Researcher: The target is a DUF6841 domain-containing protein from Mesorhizobium.

Target sequence: MVARADVRKFFKAYEKVYNDAIADTVDPNDVADMYSAGFVSVTPAAVMVGENGQQLKAIMKKGFEAYRALGSKRMTCKDVSVTPIDQDHCVAEVSWSGDYERKDGSPVTIDFAINYLVEKRDGKLKVFGWISGDEQAEFRKHGLL

Starting minibinder: GLEELIAEAEDQPPDLPGIERAAELVEEALREAEEEGAPEAEVARLRRLLKDFRAIARWLRVNPYPTFH

Modeller: Every structure and outcome here is computed, and none has been tested experimentally.

Researcher: Take D11->S/K51->R/V62->E/F68->M. On the target, D11 grazes K57, K51 forms a salt bridge with E51, V62 touches M48, and F68 packs against M60 while its backbone hydrogen-bonds to Y14 and Y35. Would you expect these swaps to destabilise the complex?

Modeller: Yes, the complex is likely much less stable, and no reliable pose emerges. Glutamate may sit badly against the target's greasy M48, but no swap can be singled out.

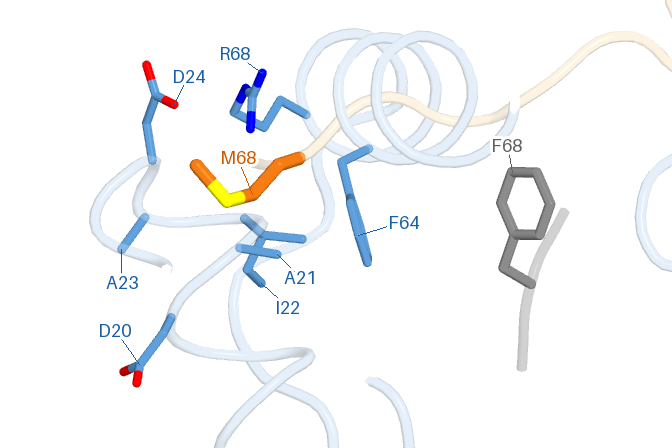
F68->M overlaid on the earlier pose, with the old side chain gray, the new one orange and target residues, including I22, F64 and R68, blue. Dashes in these pictures mark polar contacts in a single prediction; a bond that most other predictions lack is treated as absent in the text.

Researcher: In Q12->S/I19->Y, Q12 hydrogen-bonds to the target's K61 and I19 has no lasting contact. How's predicted binding affected?

Modeller: Positively, making this the running best. S12 gives up that bond, and the binder's E10 and F68 lose some contacts, but Y19 now rests on the target's A58. The ring's longer reach may help, though the swaps share the credit.

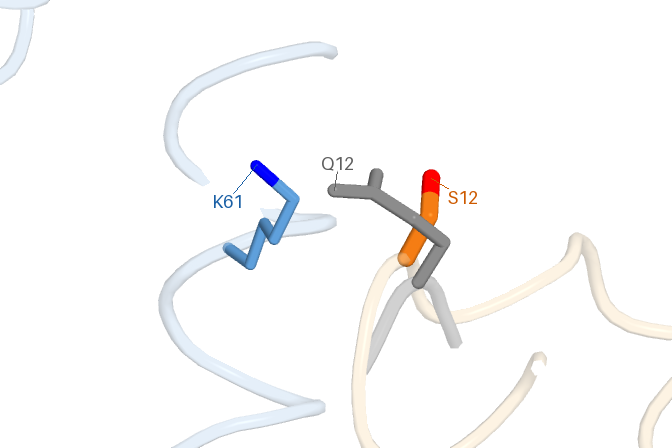
Q12->S beside the target's K61.

Researcher: The binder's I56, in its third helix, packs against the target's Q55 and A58. How would I56->H change modelled engagement?

Modeller: It weakens engagement sharply, leaving no dependable pose. A polar ring probably cannot match isoleucine's close fit against the target helix.

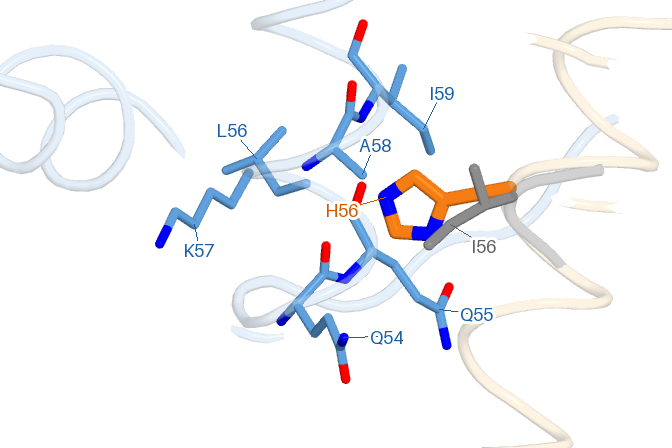
I56->H overlaid on the earlier pose, near the target's Q55, A58 and I59.

Researcher: E10's backbone hydrogen-bonds to the target's K57, while S12 holds no regular contact. True or false: E10->A/S12->G would boost predicted affinity.

Modeller: False; predicted affinity goes down. Neither new residue keeps hold of the target. Alanine could make the same backbone bond, so perhaps the segment shifts, loosened by glycine.

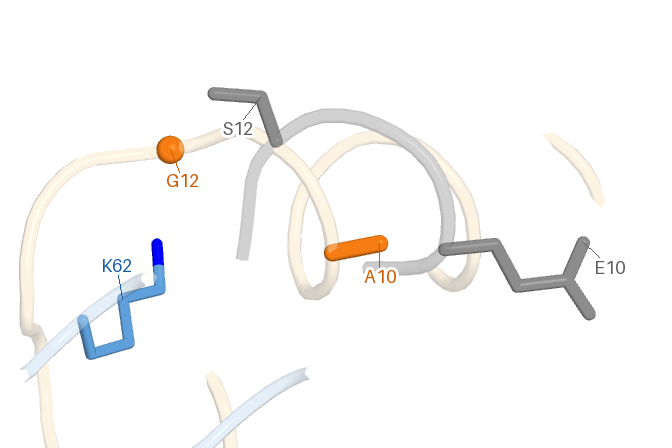
E10->A/S12->G near the target's K62, with the old binder overlaid on the new pose.

Researcher: Consider I56->M/R58->Y. I56 lies against the target's Q55 and A58, and R58 against its M48. Would you expect this to destabilise the complex?

Modeller: Yes, likely by a lot, as the binder finds no convincing placement. Methionine is hydrophobic but unbranched, so shape may matter at 56, though the tyrosine could also be responsible.

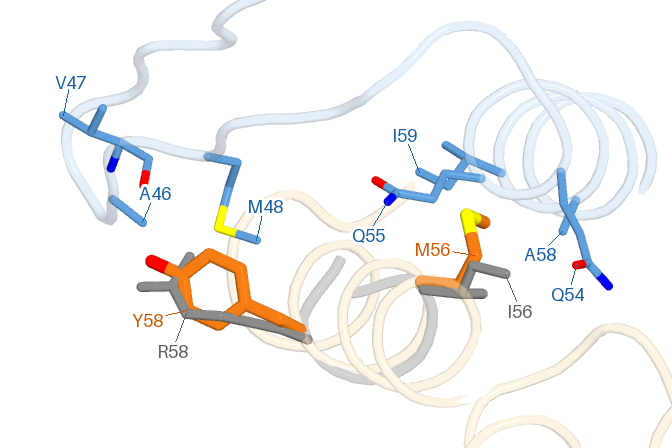
I56->M/R58->Y overlaid on the earlier pose, near the target's M48, Q55 and A58.

Researcher: Next is P14->N/I56->N/R58->L/Y65->M. On the target, P14's backbone bonds to K62, I56 touches Q55 and A58, R58 touches M48, and Y65 covers A66, Y67, Q136 and F139. How's predicted binding affected?

Modeller: Very negatively, with no trustworthy pose. Making 56 polar and removing the ring at 65 could each cost hydrophobic packing, but their effects can't be separated.

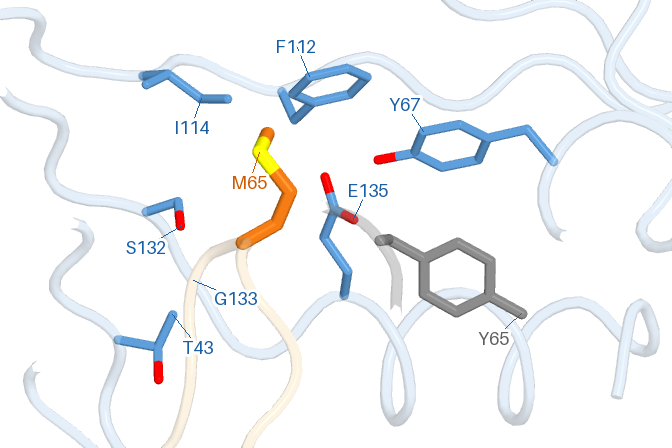
Y65->M overlaid on the earlier pose, near the target's Y67, I114 and E135.

Researcher: D52 hydrogen-bonds to and packs against the target's Q55, close to the like-charged E51. N63 brushes the target's Q136. How would D52->S/N63->Q change modelled engagement?

Modeller: It weakens engagement greatly, and the pose becomes uncertain. Serine removes a possible repulsion, but the hold on the target's Q55 may matter more, assuming the swap at 63 is mild.

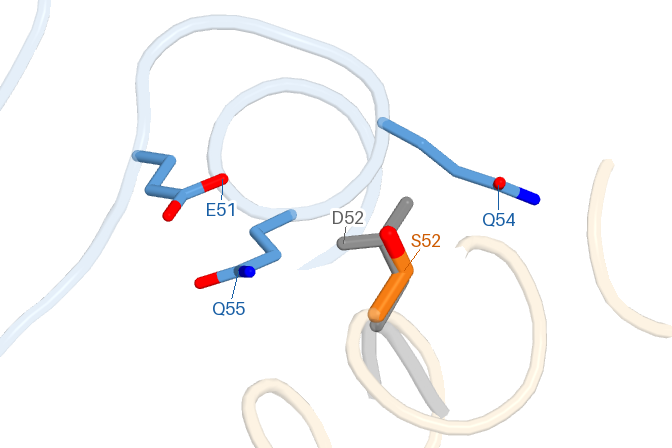
D52->S overlaid on the earlier pose, beside the target's E51, Q54 and Q55.

Researcher: In the binder's tail, P64 touches the target's Q136, T67 skims its Y67, I114 and W130, F68 packs on its W130, and H69 on its M75 and F112. True or false: P64->Q/T67->N/F68->I/H69->V would boost predicted affinity.

Modeller: True, predicted affinity goes up, and this becomes the running best. Q64 only grazes the target's A66 and Q136. N67 packs against the target's T43 and E135, with backbone bonds to its Y67 and S132. I68 nestles among the target's M60, F64 and W130, with backbone bonds to its Y14 and Y116, and V69 meets its Y18, Y67, M75 and W96. Compact, branched side chains may seat the tail better in this aromatic pocket, though no swap is isolated.

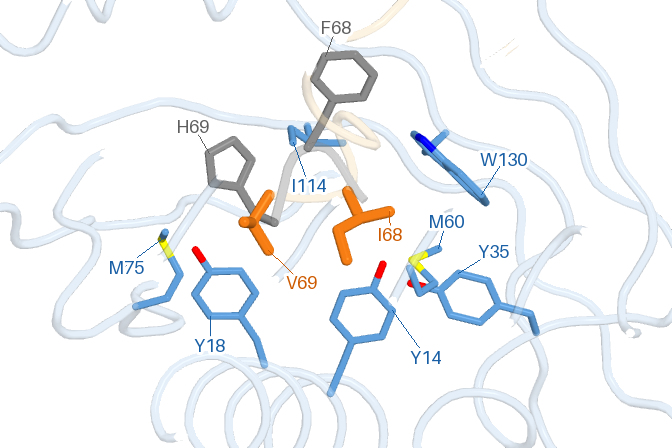
F68->I/H69->V among the target's Y14, Y18, M60, M75 and W130.

Researcher: Now E10->F/I56->L/L60->V/Y65->L. On the target, E10's backbone bonds to K57, I56 touches Q54, Q55 and A58, L60 touches K62, and Y65 spans A66, Y67, L70, Q136 and F139. Would you expect this to destabilise the complex?

Modeller: Yes, likely severely, with no reliable pose remaining. All the new side chains are hydrophobic, which suggests that greasiness cannot substitute for shape and reach.

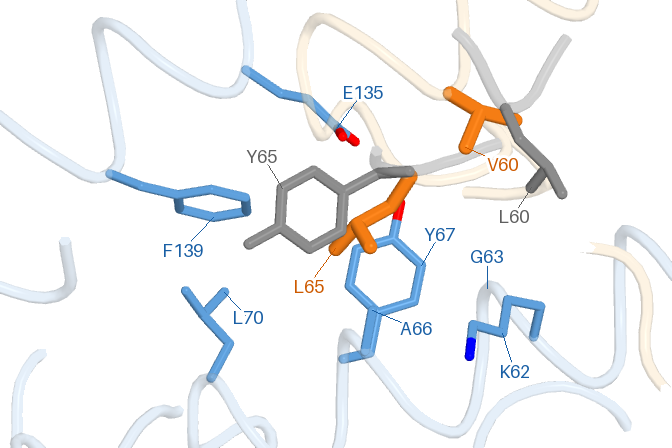
Y65->L/L60->V near the target's K62, A66, Y67, L70 and F139.

Researcher: P66 packs against the target's M60, G63 and Y67, and its backbone bonds to the target's W130. How's predicted binding affected by P66->V?

Modeller: Negatively. V66 touches the target's I59, M60 and G63 but loses Y67 and the W130 bond. The binder's N67 trades its backbone bond to the target's S132 for one to W130, and V69 picks up the target's F112. Proline's rigid ring probably keeps the tail in register.

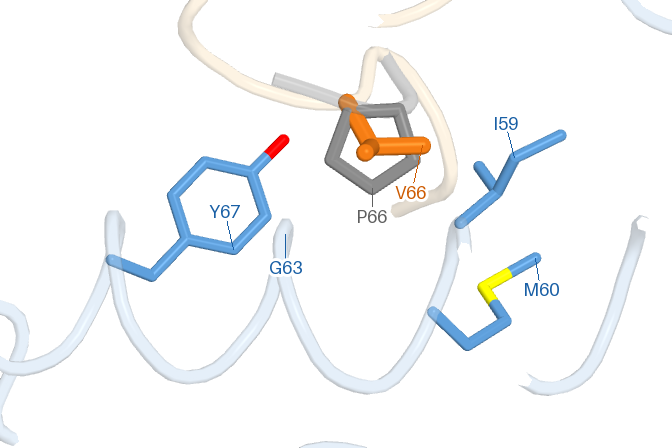
P66->V beside the target's I59, M60, G63 and Y67.

Researcher: D15 just reaches the target's K62, and Y65 lies across its A66, Y67, L70, Q136 and F139. How would D15->G/Y65->S change modelled engagement?

Modeller: It weakens engagement substantially. G15 has no lasting contact, and S65 hydrogen-bonds to the target's Y67 and E135 but packs only against Y67. The binder's 10–13 stretch also shifts toward the target's K62. The new bonds probably cannot repay the lost aromatic surface, although glycine may contribute.

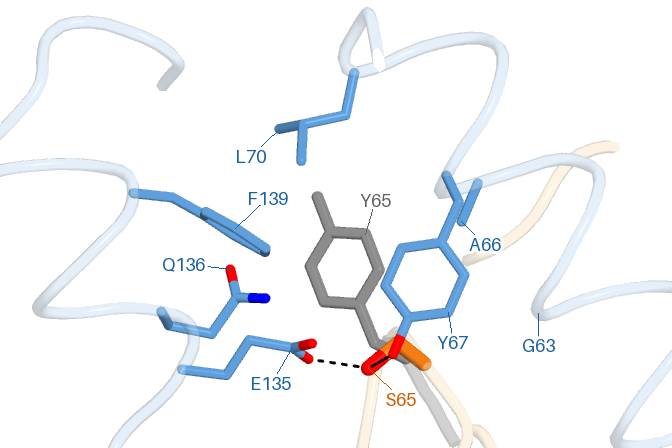
Y65->S near the target's A66, Y67, L70, E135 and F139.

Researcher: A9 grazes the target's Q54, and Y19 rests on its A58. True or false: A9->D/Y19->K would boost predicted affinity.

Modeller: False; predicted affinity falls steeply, and no pose is dependable. Lysine replaces a packing ring with positive charge near a lysine-rich target helix, a plausible cause, though the aspartate could matter too.

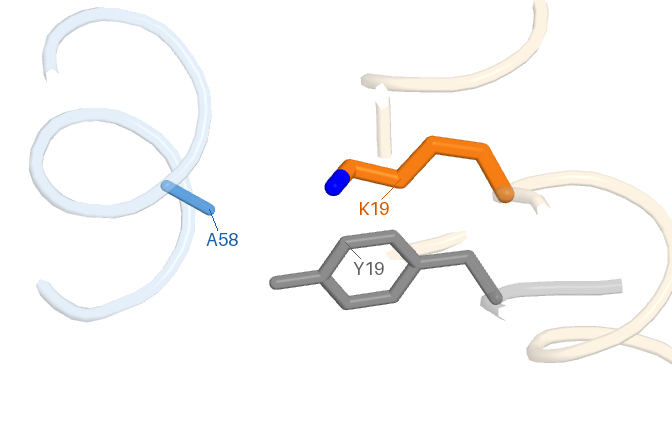
Y19->K overlaid on the earlier pose, beside the target's A58.

Researcher: P13, in the loop after the binder's first helix, packs against the target's A58, K61 and K62, with a backbone bond to K62. Would you expect P13->K to destabilise the complex?

Modeller: No, the complex is likely stabilised, giving a new running best. K13 keeps only the backbone bond, but S12 now packs against the target's A58 and K61, and E10 against its Q54. With no salt bridge appearing, the gain may come from the loop settling differently without proline.

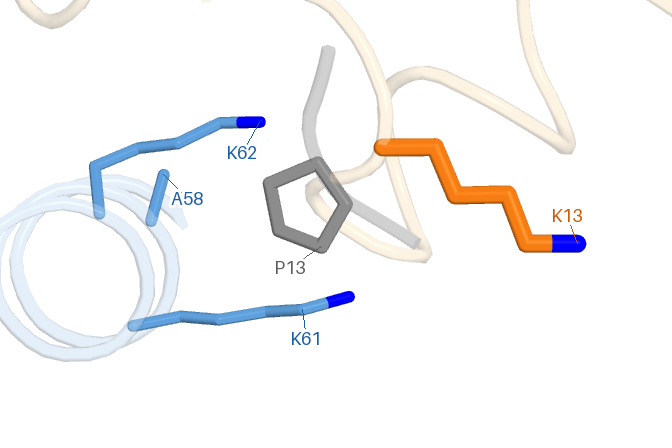
P13->K beside the target's A58, K61 and K62.

Researcher: Take I56->T/P66->V. On the target, I56 touches Q55 and A58, while P66 touches M60, G63 and Y67 and bonds to W130 through its backbone. How's predicted binding affected?

Modeller: Very negatively, with no convincing placement. P66->V alone was harmful earlier but kept a pose, so the smaller, more polar threonine probably adds damage.

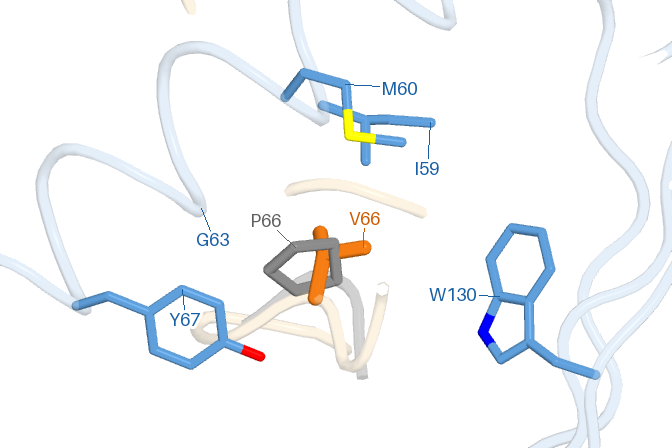
P66->V near the target's M60, G63, Y67 and W130.

Researcher: P14's backbone bonds to the target's K62. D52 packs against the target's Q54 and Q55, hydrogen-bonding to Q55 near E51. How would P14->D/D52->H change modelled engagement?

Modeller: It weakens engagement drastically, leaving the pose unresolved. Histidine may fit poorly where aspartate bonds, or the loop may need its proline at 14.

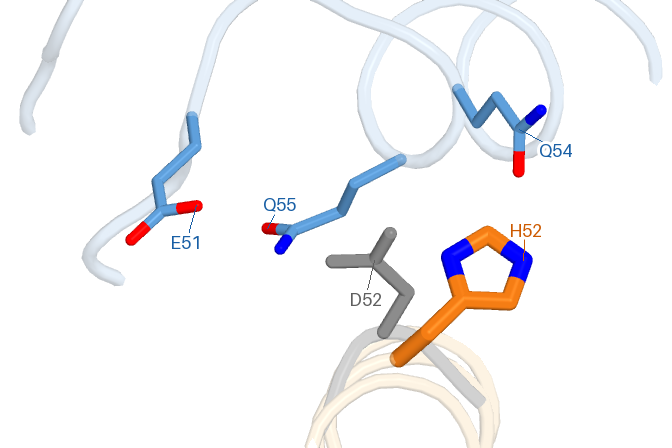
D52->H beside the target's E51, Q54 and Q55.

Researcher: W59 covers the target's F39, S41, M48 and I59, and Q64 skims its G63, A66 and Q136. True or false: W59->I/Q64->R would boost predicted affinity.

Modeller: False; predicted affinity drops a long way. The binder's I59 reaches only the target's M48 and I59, and R64 just brushes its Q136. E10 loses packing on the target's Q54, and Y65 on its Y67 and L70. Tryptophan's broad ring, bridging target strands and helix, is probably the larger loss.

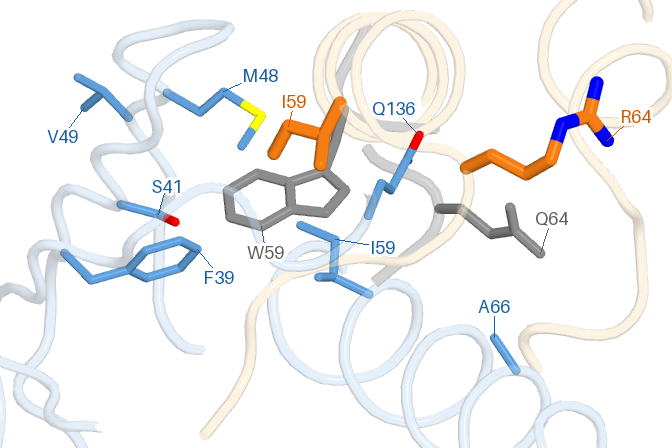
W59->I/Q64->R near the target's F39, S41, M48, I59 and Q136.

Researcher: Consider D52->A/A55->S/L60->I/I68->E. On the target, D52 holds Q54 and Q55, A55 touches Q55, L60 touches K62, and I68 sits among M60, F64 and W130 with backbone bonds to Y14 and Y116. Would you expect this to destabilise the complex?

Modeller: Yes, likely by a wide margin, with no trustworthy pose. Burying glutamate in a hydrophobic pocket should be costly, and alanine cannot make D52's side-chain hydrogen bond, but neither effect is isolated.

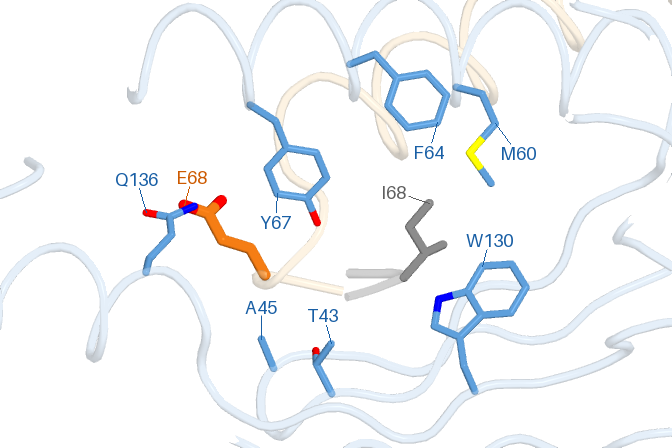
I68->E overlaid on the earlier pose, near the target's M60, F64 and W130.

Researcher: Which design comes out best overall, and what does this target want?

Modeller: The one carrying Q12->S/P13->K/I19->Y/P64->Q/T67->N/F68->I/H69->V. It is predicted to bind far better than the start, with a confidently modelled interface.

Final sequence: GLEELIAEAEDSKPDLPGYERAAELVEEALREAEEEGAPEAEVARLRRLLKDFRAIARWLRVNQYPNIV

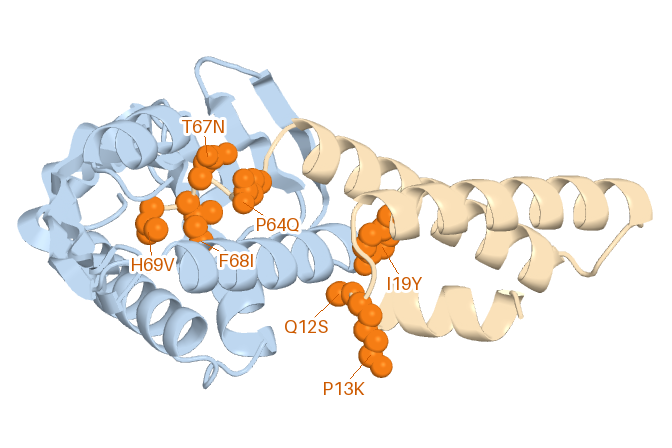
The whole final complex, with the target pale blue, the binder pale orange and side chains that differ from the start as orange spheres.

Modeller: The predictions favor an interface carried by the binder's third helix and tail. In the helix, they favor D52 bonding to the target's Q55, isoleucine at 56 against its Q55 and A58, and a large aromatic at 59 across its F39, S41, M48 and I59. In the tail, they favor a broad ring at 65, proline at 66, backbone hydrogen bonds from 66 through 68, and branched hydrophobic residues at 68 and 69 for the pocket lined by the target's M60, F64, M75, W96 and W130. The binder's 10–14 stretch adds backbone bonds along the target helix, with lysine preferred to proline at 13.

They disfavor replacing I56 or D52, shrinking W59 or Y65, removing P66 and putting charge in the tail's pocket. Only I56->H, P66->V and P13->K appear alone, so the other preferences are inferred from combined swaps.